The surface this nanobody covers combines a helical face, studded with hydrophobic and basic side chains, and a neighboring strand. It belongs to a ParE-like toxin domain protein from a Bacillales type II toxin-antitoxin system.

Target: MSEYRYKLSSRAKQVLKKIKDKALLRRYQATMWAICERPFEGDPKVGDLGGVFTVGFRYVDGEHRVAYTVVEDGDTEPFVLILLVGTRENFYEELKRIWKGL

Starting nanobody: EVQLVESGGGLVQAGGSLRLSCAASGFTSNNRIVDWYRQAPGKQRVVVASIWDEVVTLYSNSVKGRFTISRDNAKNTVYLQMNSLKPEDTAVYYCAANDLGDDDDIGTKYWGQGTQVTVSS

Computed backbone of the complex, before any changes:
Amino acid sequence: MSEYRYKLSSRAKQVLKKIKDKALLRRYQATMWAICERPFEGDPKVGDLGGVFTVGFRYVDGEHRVAYTVVEDGDTEPFVLILLVGTRENFYEELKRIWKGL
Amino acid sequence: EVQLVESGGGLVQAGGSLRLSCAASGFTSNNRIVDWYRQAPGKQRVVVASIWDEVVTLYSNSVKGRFTISRDNAKNTVYLQMNSLKPEDTAVYYCAANDLGDDDDIGTKYWGQGTQVTVSS
């Protein structure tokens, strides 16, 4: 069962609201639920992306990824921040820009 | 100001039905993801249903086939129809929304105050 709640970055929101393919939206929906249930079972990134995790799934147009981090501040309950969603091309370049701006 | 208000909870016998409502106000659009969570006494808050548009829905295994999430954008309200209720469905039910229309770098998630559902045997 889910222990964490999620929030969406500005860029993740921009990508998700452009998706018209309902089956793809359902795959992202299921993936985000799975992340919230077991956030530390994602693929941990290193180096410039230390603290970031990813989870992927294959779709008809290639491999999609969801990048996230777990935010723990002392004042509120921890949450999952969804940083970026999308396909593999240019994904990590954009993720690094987002992560550095945080 | 943005608000979510749940209603429709109450006491019901096992096998019965309830319909919860999550009324939204203060949003500038209907472009949002709405989730229903529940929290049983002494347990963690867990998600049970989610709706992204009128037809993109997901349910936890514990409620699949018994609960139906739906939305009425004209009324800015999301519903959770709960059928074949069991004592283990007893919990405070919360709706939550992620607004896809805001521009915040770390999105704002909004929560209702919850509505109690009690299912007696």
């Amino acid at each position: 069962m889910s222990e964490y709640r999620y929030k969406l970055s500005s860029r993740a929101k921009q990508v998700l609201k452009k998706i018209k393919d309902k089956a793809l939206l359902r795959r992202y929906q299921a993936t985000m639920w799975a992340i919230c249930e077991r956030p530390f079972e994602g693929d941990p990134k290193v180096g410039d992306l230390g603290g970031v995790f990813t989870v992927g799934f294959r779709y008809v147009d290639g491999e999609h990824r969801v990048a996230y981090t777990v935010v723990e501040d002392g004042d509120t309950e921890p949450f999952v921040l969804i940083l970026l969603v999308g396909t593999r091309e240019n994904f990590y370049e954009e993720l690094k820009r987002i992560w550095k701006g945080l | 100001e943005v608000q979510l208000v749940e209603s429709g909870g109450g006491l019901v016998q096992a096998g019965g039905s309830l319909r919860l409502s999550c009324a939204a106000s203060g949003f500038t659009s209907n472009n949002r993801i709405v989730d229903w969570y529940r929290q049983a006494p002494g347990k963690q808050r867990v998600v049970v249903a989610s709706i992204w548009d009128e037809v993109v829905t997901l349910y936890s295994n514990s409620v699949k086939g018994r609960f139906t999430i739906s939305r009425d954008n004209a009324k800015n309200t999301v519903y959770l129809q709960m059928n074949s209720l069991k004592p283990e469905d007893t919990a405070v039910y919360y709706c939550a929304a992620n607004d896809l229309g805001d521009d915040d770098d770390i999105g704002t998630k909004y929560w209702g105050q919850g509505t109690q559902v009690t299912v007696s045997s």

All structures and binding outcomes here are computed predictions, not measurements. Numbering is sequential along each chain, and each variant is compared with the reference, the best design so far.

Does p.Val55Asp impair binding? No, predicted binding improves, and this variant becomes the reference. In CDR2, valine rests against target Lys22 and makes a backbone hydrogen bond to target Arg26. Aspartate loses that bond but adds a salt bridge to Lys22, which probably explains the gain.

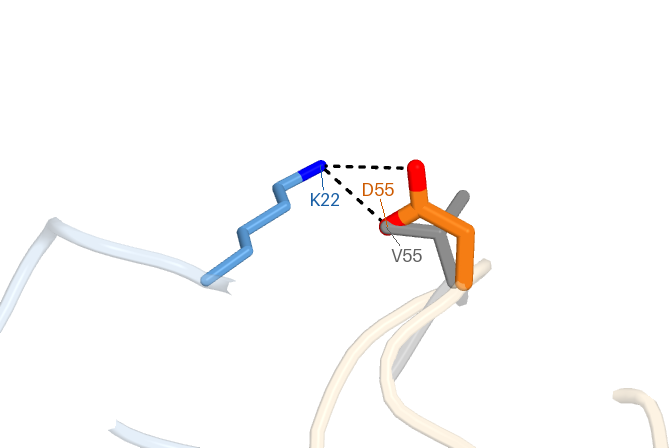
p.Val55Asp beside target Lys22, with the old side chain gray, the new one orange and the target blue. These views use one predicted model apiece and draw its polar contacts as dashes; a bond that most other predictions lack is treated as absent in the text.

Is p.Ile33Asn/p.Asn98Val/p.Gly107Ser predicted to bind more strongly? No, it appears comparable, so the reference stays. CDR3's Ser107 keeps the backbone bond to target Leu8 and reaches target Lys13, while binder positions 33 and 98 only graze the surface. New CDR1 hydrogen bonds may offset contacts lost by binder Asp35 and Trp52.

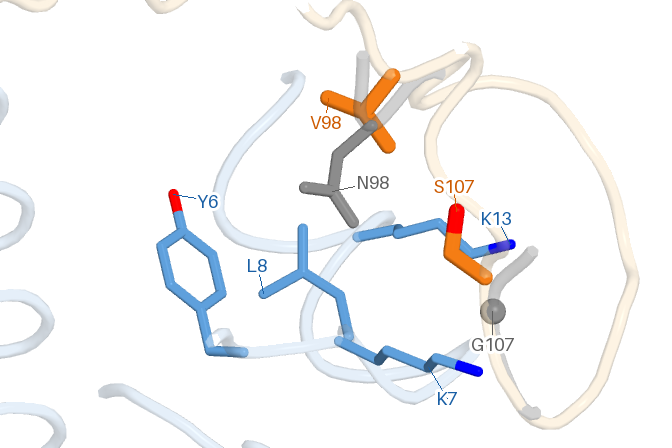
p.Asn98Val/p.Gly107Ser with target Tyr6, Lys7, Leu8 and Lys13.

Does p.Asp35Tyr represent an improvement? No, a large predicted regression. This CDR1 position still hydrogen-bonds to target Tyr6, but binder Trp52 loses target Met32 and binder Asn98 loses target Leu8. The bulky ring may displace its neighbors.

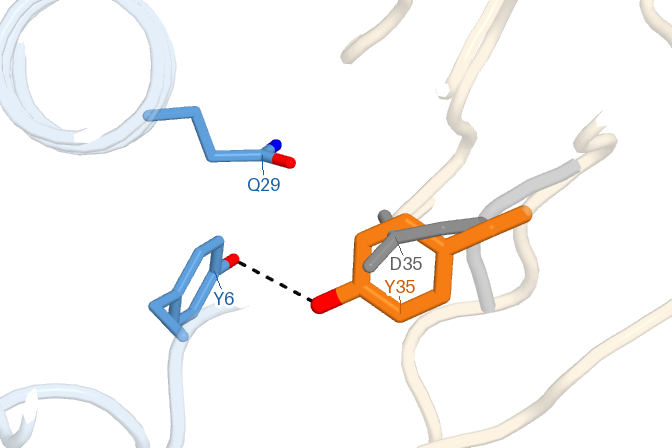
p.Asp35Tyr with target Tyr6 and Gln29.

Does p.Trp52Gln/p.Asp103Gln/p.Asp104Tyr impair binding? Yes, predicted binding suffers badly, and no reliable complex emerges. In the reference, CDR2's Trp52 lies against target Leu16, Leu25, Tyr28, Gln29 and Met32, while CDR3's Asp103 pairs with target Lys17. Either loss could matter.

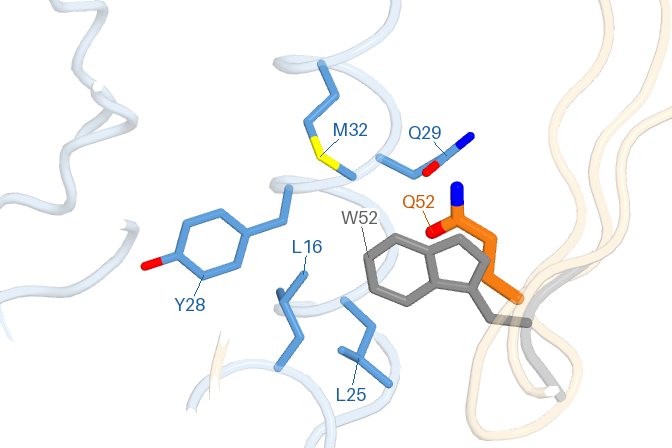
p.Trp52Gln laid onto the reference pose, with target Leu16, Leu25, Tyr28, Gln29 and Met32.

Is p.Ser50Glu/p.Val56Gln/p.Leu58Met predicted to bind more strongly? Yes, it appears to, and all three CDR2 mutations carry forward. Serine reaches target Gln29 and Trp33; the longer glutamate hydrogen-bonds to both and to target Tyr6, and forms a salt bridge with target Arg5. Binder Asp35 now pairs with that arginine too. Binder Gln56 trades contact with target Lys22 for a backbone bond to Gln29, and methionine covers the same patch as leucine. Glutamate is a plausible driver, though it is not tested alone.

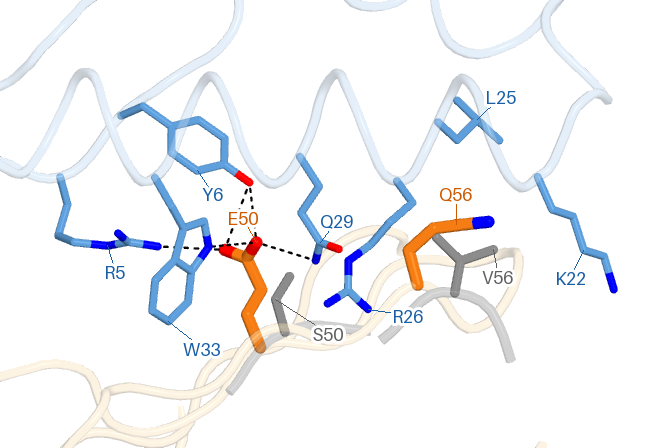
p.Ser50Glu/p.Val56Gln with target Arg5, Tyr6, Lys22, Leu25, Arg26, Gln29 and Trp33.

Does p.Gln56Ser/p.Thr57His improve on the reference? No, modelled binding is neither better nor worse. Serine gives up target Leu25 but hydrogen-bonds to the backbone of target Arg26. Histidine retains threonine's backbone bond to target Gln29, an interaction that needs no particular side chain.

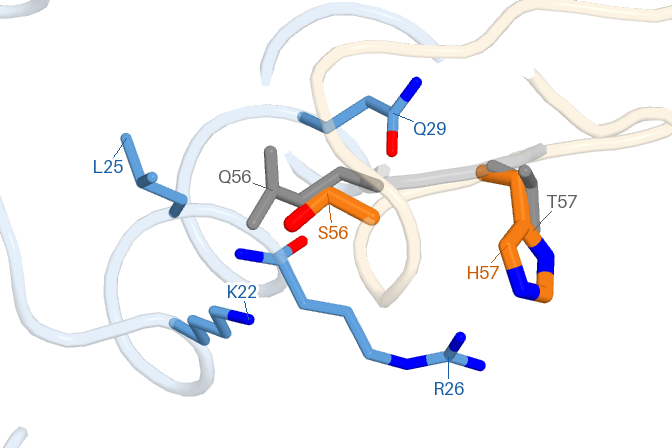
p.Gln56Ser/p.Thr57His with target Lys22, Leu25, Arg26 and Gln29.

Does p.Glu50Val/p.Trp52Leu/p.Asp105His weaken binding? Yes, the prediction is far worse, with the nanobody's placement uncertain. Valine cannot reproduce glutamate's polar network, and leucine offers less surface than tryptophan. These seem likelier causes than replacing binder Asp105, which holds target Ser10 through its backbone.

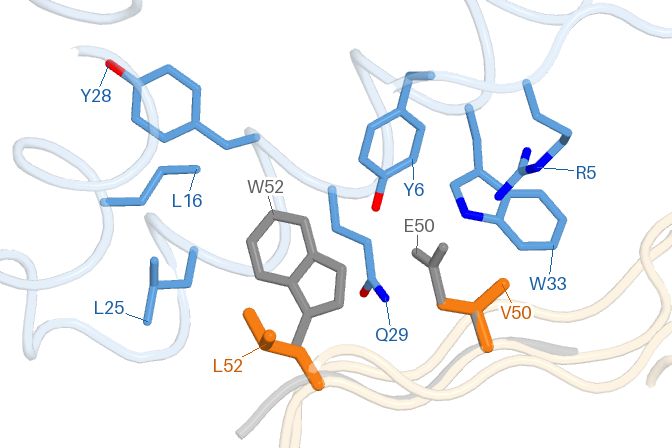
p.Glu50Val/p.Trp52Leu laid onto the reference pose, with target Arg5, Tyr6, Leu16, Leu25, Tyr28, Gln29 and Trp33.

Is p.Thr108Ser expected to bind more tightly? No, it appears comparable. Neither side chain at this CDR3 position engages the target consistently, so removing a methyl group probably matters little.

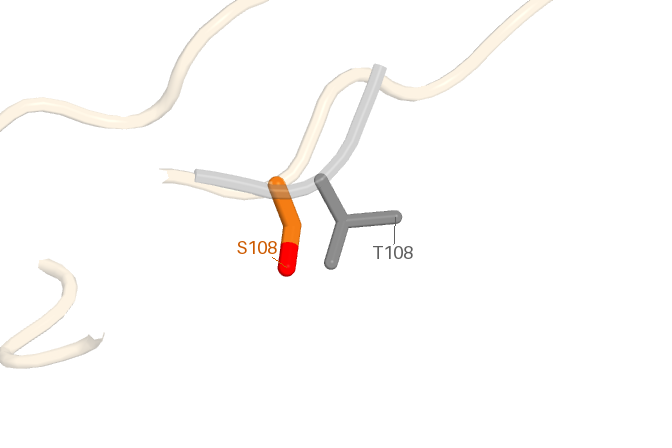
p.Thr108Ser, with no target residue close enough to draw.

Is p.Glu50Ser/p.Gln56Phe/p.Asp105Tyr an improvement? No, it is a steep predicted regression, without a trustworthy bound structure. Serine removes a charge that pairs with target Arg5, and phenylalanine may crowd target Leu25 and Arg26.

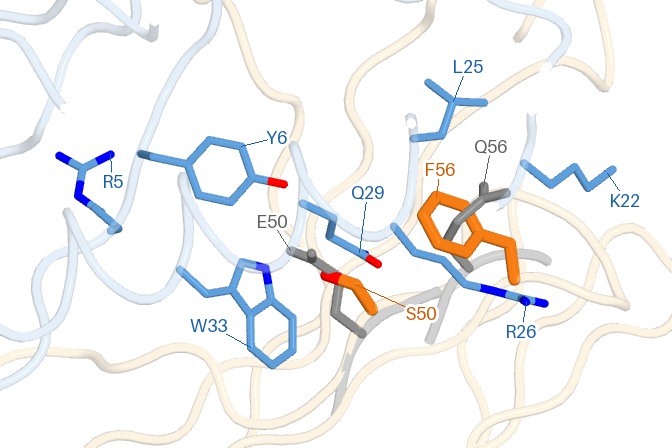
p.Glu50Ser/p.Gln56Phe with target Arg5, Tyr6, Lys22, Leu25, Arg26, Gln29 and Trp33.

Does p.Ile106Thr impair binding? No, predicted binding is left intact. In CDR3, isoleucine leans on target Lys7, whereas the smaller threonine only brushes it and neighboring Leu8. That packing seems dispensable.

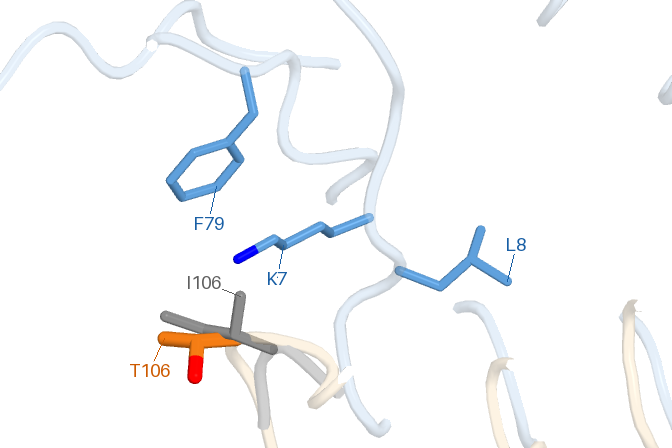
p.Ile106Thr with target Lys7, Leu8 and Phe79.

Is p.Asp35Glu predicted to strengthen binding? No, it looks much the same. Both acids form a salt bridge with target Arg5, suggesting that charge matters more here than exact length.

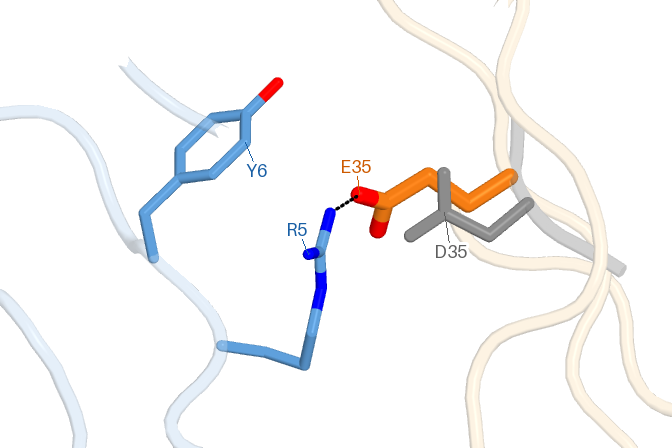
p.Asp35Glu with target Arg5 and Tyr6.

Does p.Glu50Ser/p.Gln56Phe represent an improvement? No, computed binding falls sharply, and the complex is uncertain. The pair is thus damaging even with binder Asp105 untouched. Since earlier references manage with Ser50, phenylalanine may share the blame with the lost glutamate bonds.

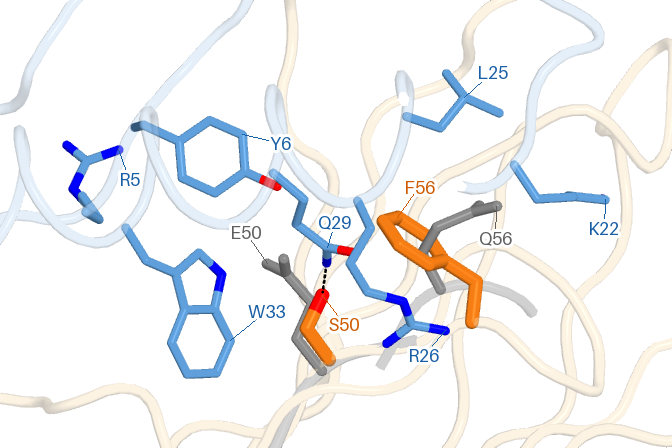
p.Glu50Ser/p.Gln56Phe among target Arg5, Tyr6, Lys22, Leu25, Arg26, Gln29 and Trp33.

Does p.Trp52Gln impair binding? Yes, severely in the prediction, leaving no dependable binding arrangement. This variant isolates the tryptophan, whose ring spans the target's hydrophobic helical patch and hydrogen-bonds to target Tyr6. Glutamine can donate a hydrogen bond but presumably cannot replace that broad nonpolar face.

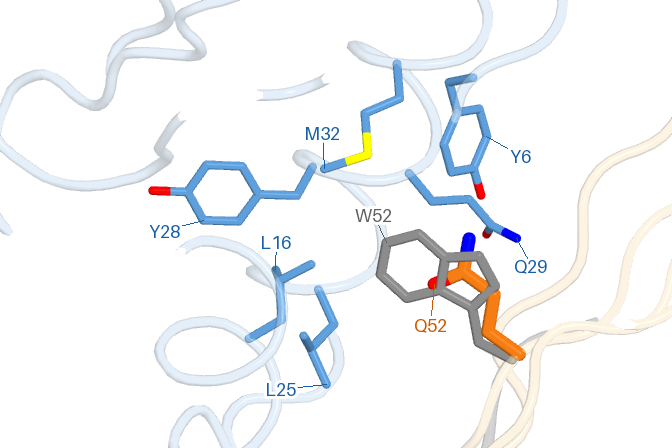
p.Trp52Gln laid onto the reference pose, with target Tyr6, Leu16, Leu25, Tyr28, Gln29 and Met32.

Is p.Arg32Gly/p.Asp35Ala/p.Asp102Gly predicted to bind more strongly? No, it appears far weaker. Binder Arg32 and Asp102 have no lasting target contacts in the reference, so suspicion falls on Asp35's lost salt bridge to target Arg5. Two new glycines could also loosen the loops.

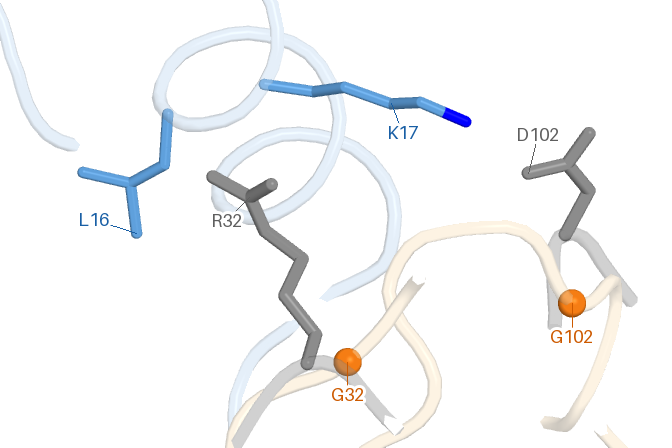
p.Arg32Gly/p.Asp102Gly with target Leu16 and Lys17.

Does p.Gln56Val/p.Lys109Leu represent an improvement? Yes, a predicted improvement, and it becomes the reference. Valine, the starting residue, nestles against target Lys22, Leu25, Arg26 and Gln29, and binder Glu54 gains a backbone bond to Lys22. In CDR3, leucine makes no stable contact but removes a positive charge near target Arg5. Better packing, less repulsion or both could be responsible.

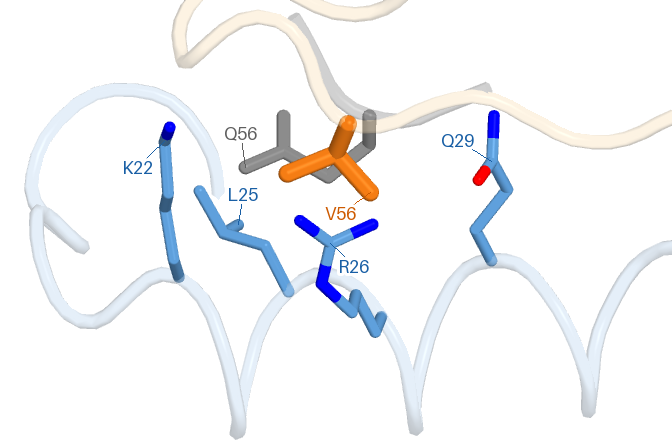
p.Gln56Val with target Lys22, Leu25, Arg26 and Gln29.

Does p.Asp103Tyr harm binding? No, modelled binding holds level. Aspartate's salt bridge to target Lys17 and backbone bond to target Ser10 give way to a hydrogen bond with that lysine and packing against target Gln14, apparently an even exchange.

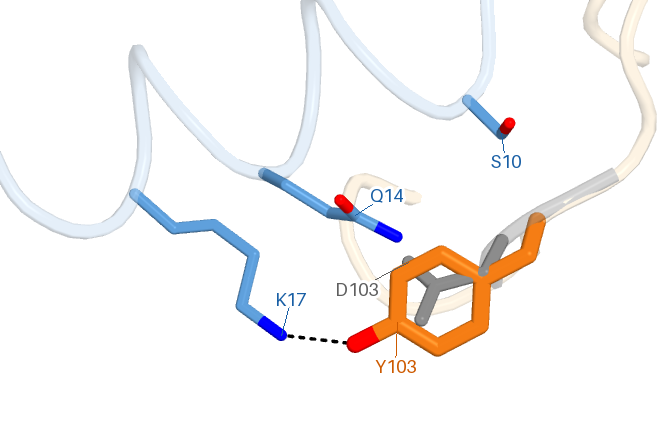
p.Asp103Tyr with target Ser10, Gln14 and Lys17.

Is p.Thr57Tyr/p.Asp99Leu/p.Asp105Arg expected to bind more strongly? No, it appears comparable. Binder Tyr57 and Leu99 make backbone bonds to target Gln29 and Lys13, respectively, while the arginine only skims the surface. Binder Glu54 loses its hold on target Lys22 and Leu25, perhaps cancelling the gains.

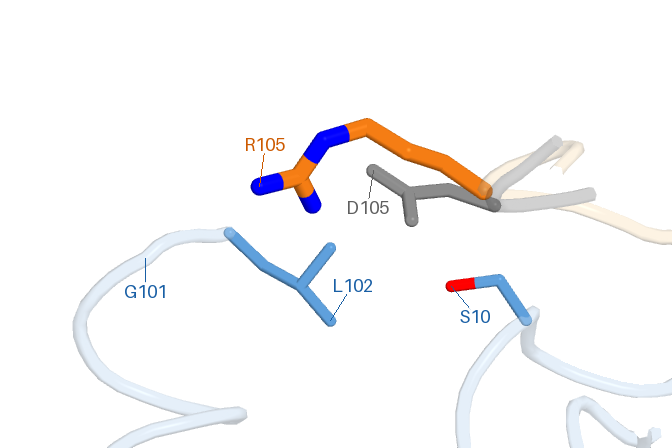
p.Asp105Arg with target Ser10, Gly101 and Leu102.

Does p.Trp52Asn/p.Met58Ile/p.Leu100Trp improve binding? No, the prediction is a major regression, with no convincing placement on the target. In the reference, binder Met58 covers target Gln29, Ala30 and Trp33, and binder Leu100 meets target Lys13. Changing either may hurt, but losing Trp52 is the likeliest cause, given its other replacements.

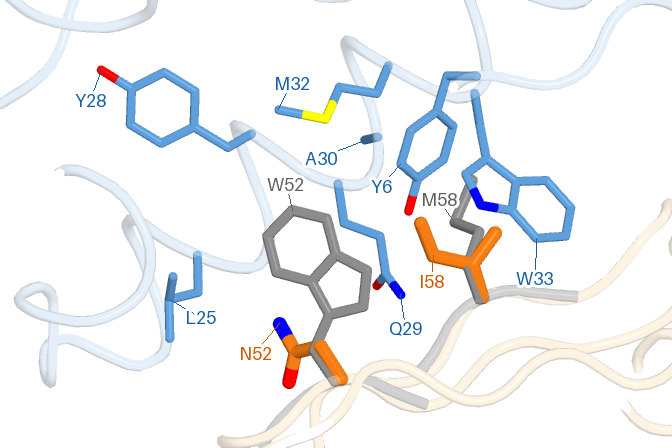
p.Trp52Asn/p.Met58Ile laid onto the reference pose, with target Tyr6, Leu25, Tyr28, Gln29, Ala30, Met32 and Trp33.

The best design overall is p.Ser50Glu/p.Val55Asp/p.Leu58Met/p.Lys109Leu, with position 56 back at valine. Its complex is confidently modelled, and its predicted binding is far better than the starting nanobody's.

Final nanobody: EVQLVESGGGLVQAGGSLRLSCAASGFTSNNRIVDWYRQAPGKQRVVVAEIWDEDVTMYSNSVKGRFTISRDNAKNTVYLQMNSLKPEDTAVYYCAANDLGDDDDIGTLYWGQGTQVTVSS

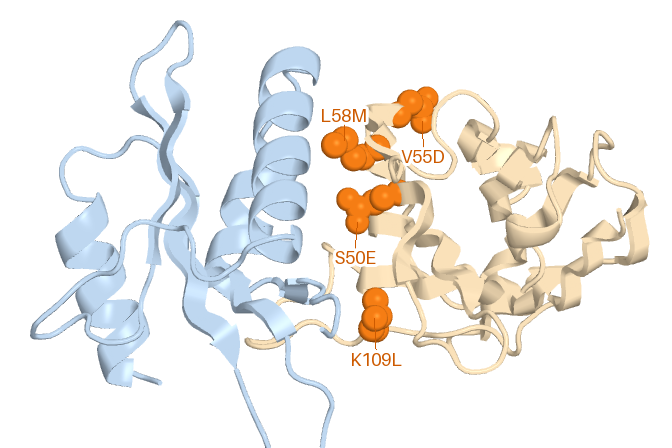
The final complex, with the target pale blue, the binder pale orange and side chains that differ from the start as orange spheres.

The predictions favor a binder anchored by CDR2, with tryptophan at 52 against the target's hydrophobic helical patch. Beside it they favor glutamate at 50 and either acid at 35, both pairing with target Arg5. Valine at 56 and methionine at 58 suit the helix surface, though neither is tested alone. Aspartate is preferred to valine at 55, even though binder Glu54 is the acid touching target Lys22 in the final model.

CDR3 binds partly through its backbone and tolerates several side-chain changes, including those at 103, 106 and 108. The changes to avoid, by these predictions, are replacing Trp52, putting a bulky or uncharged residue at 35, and giving up Glu50 while placing a large aromatic ring at 56.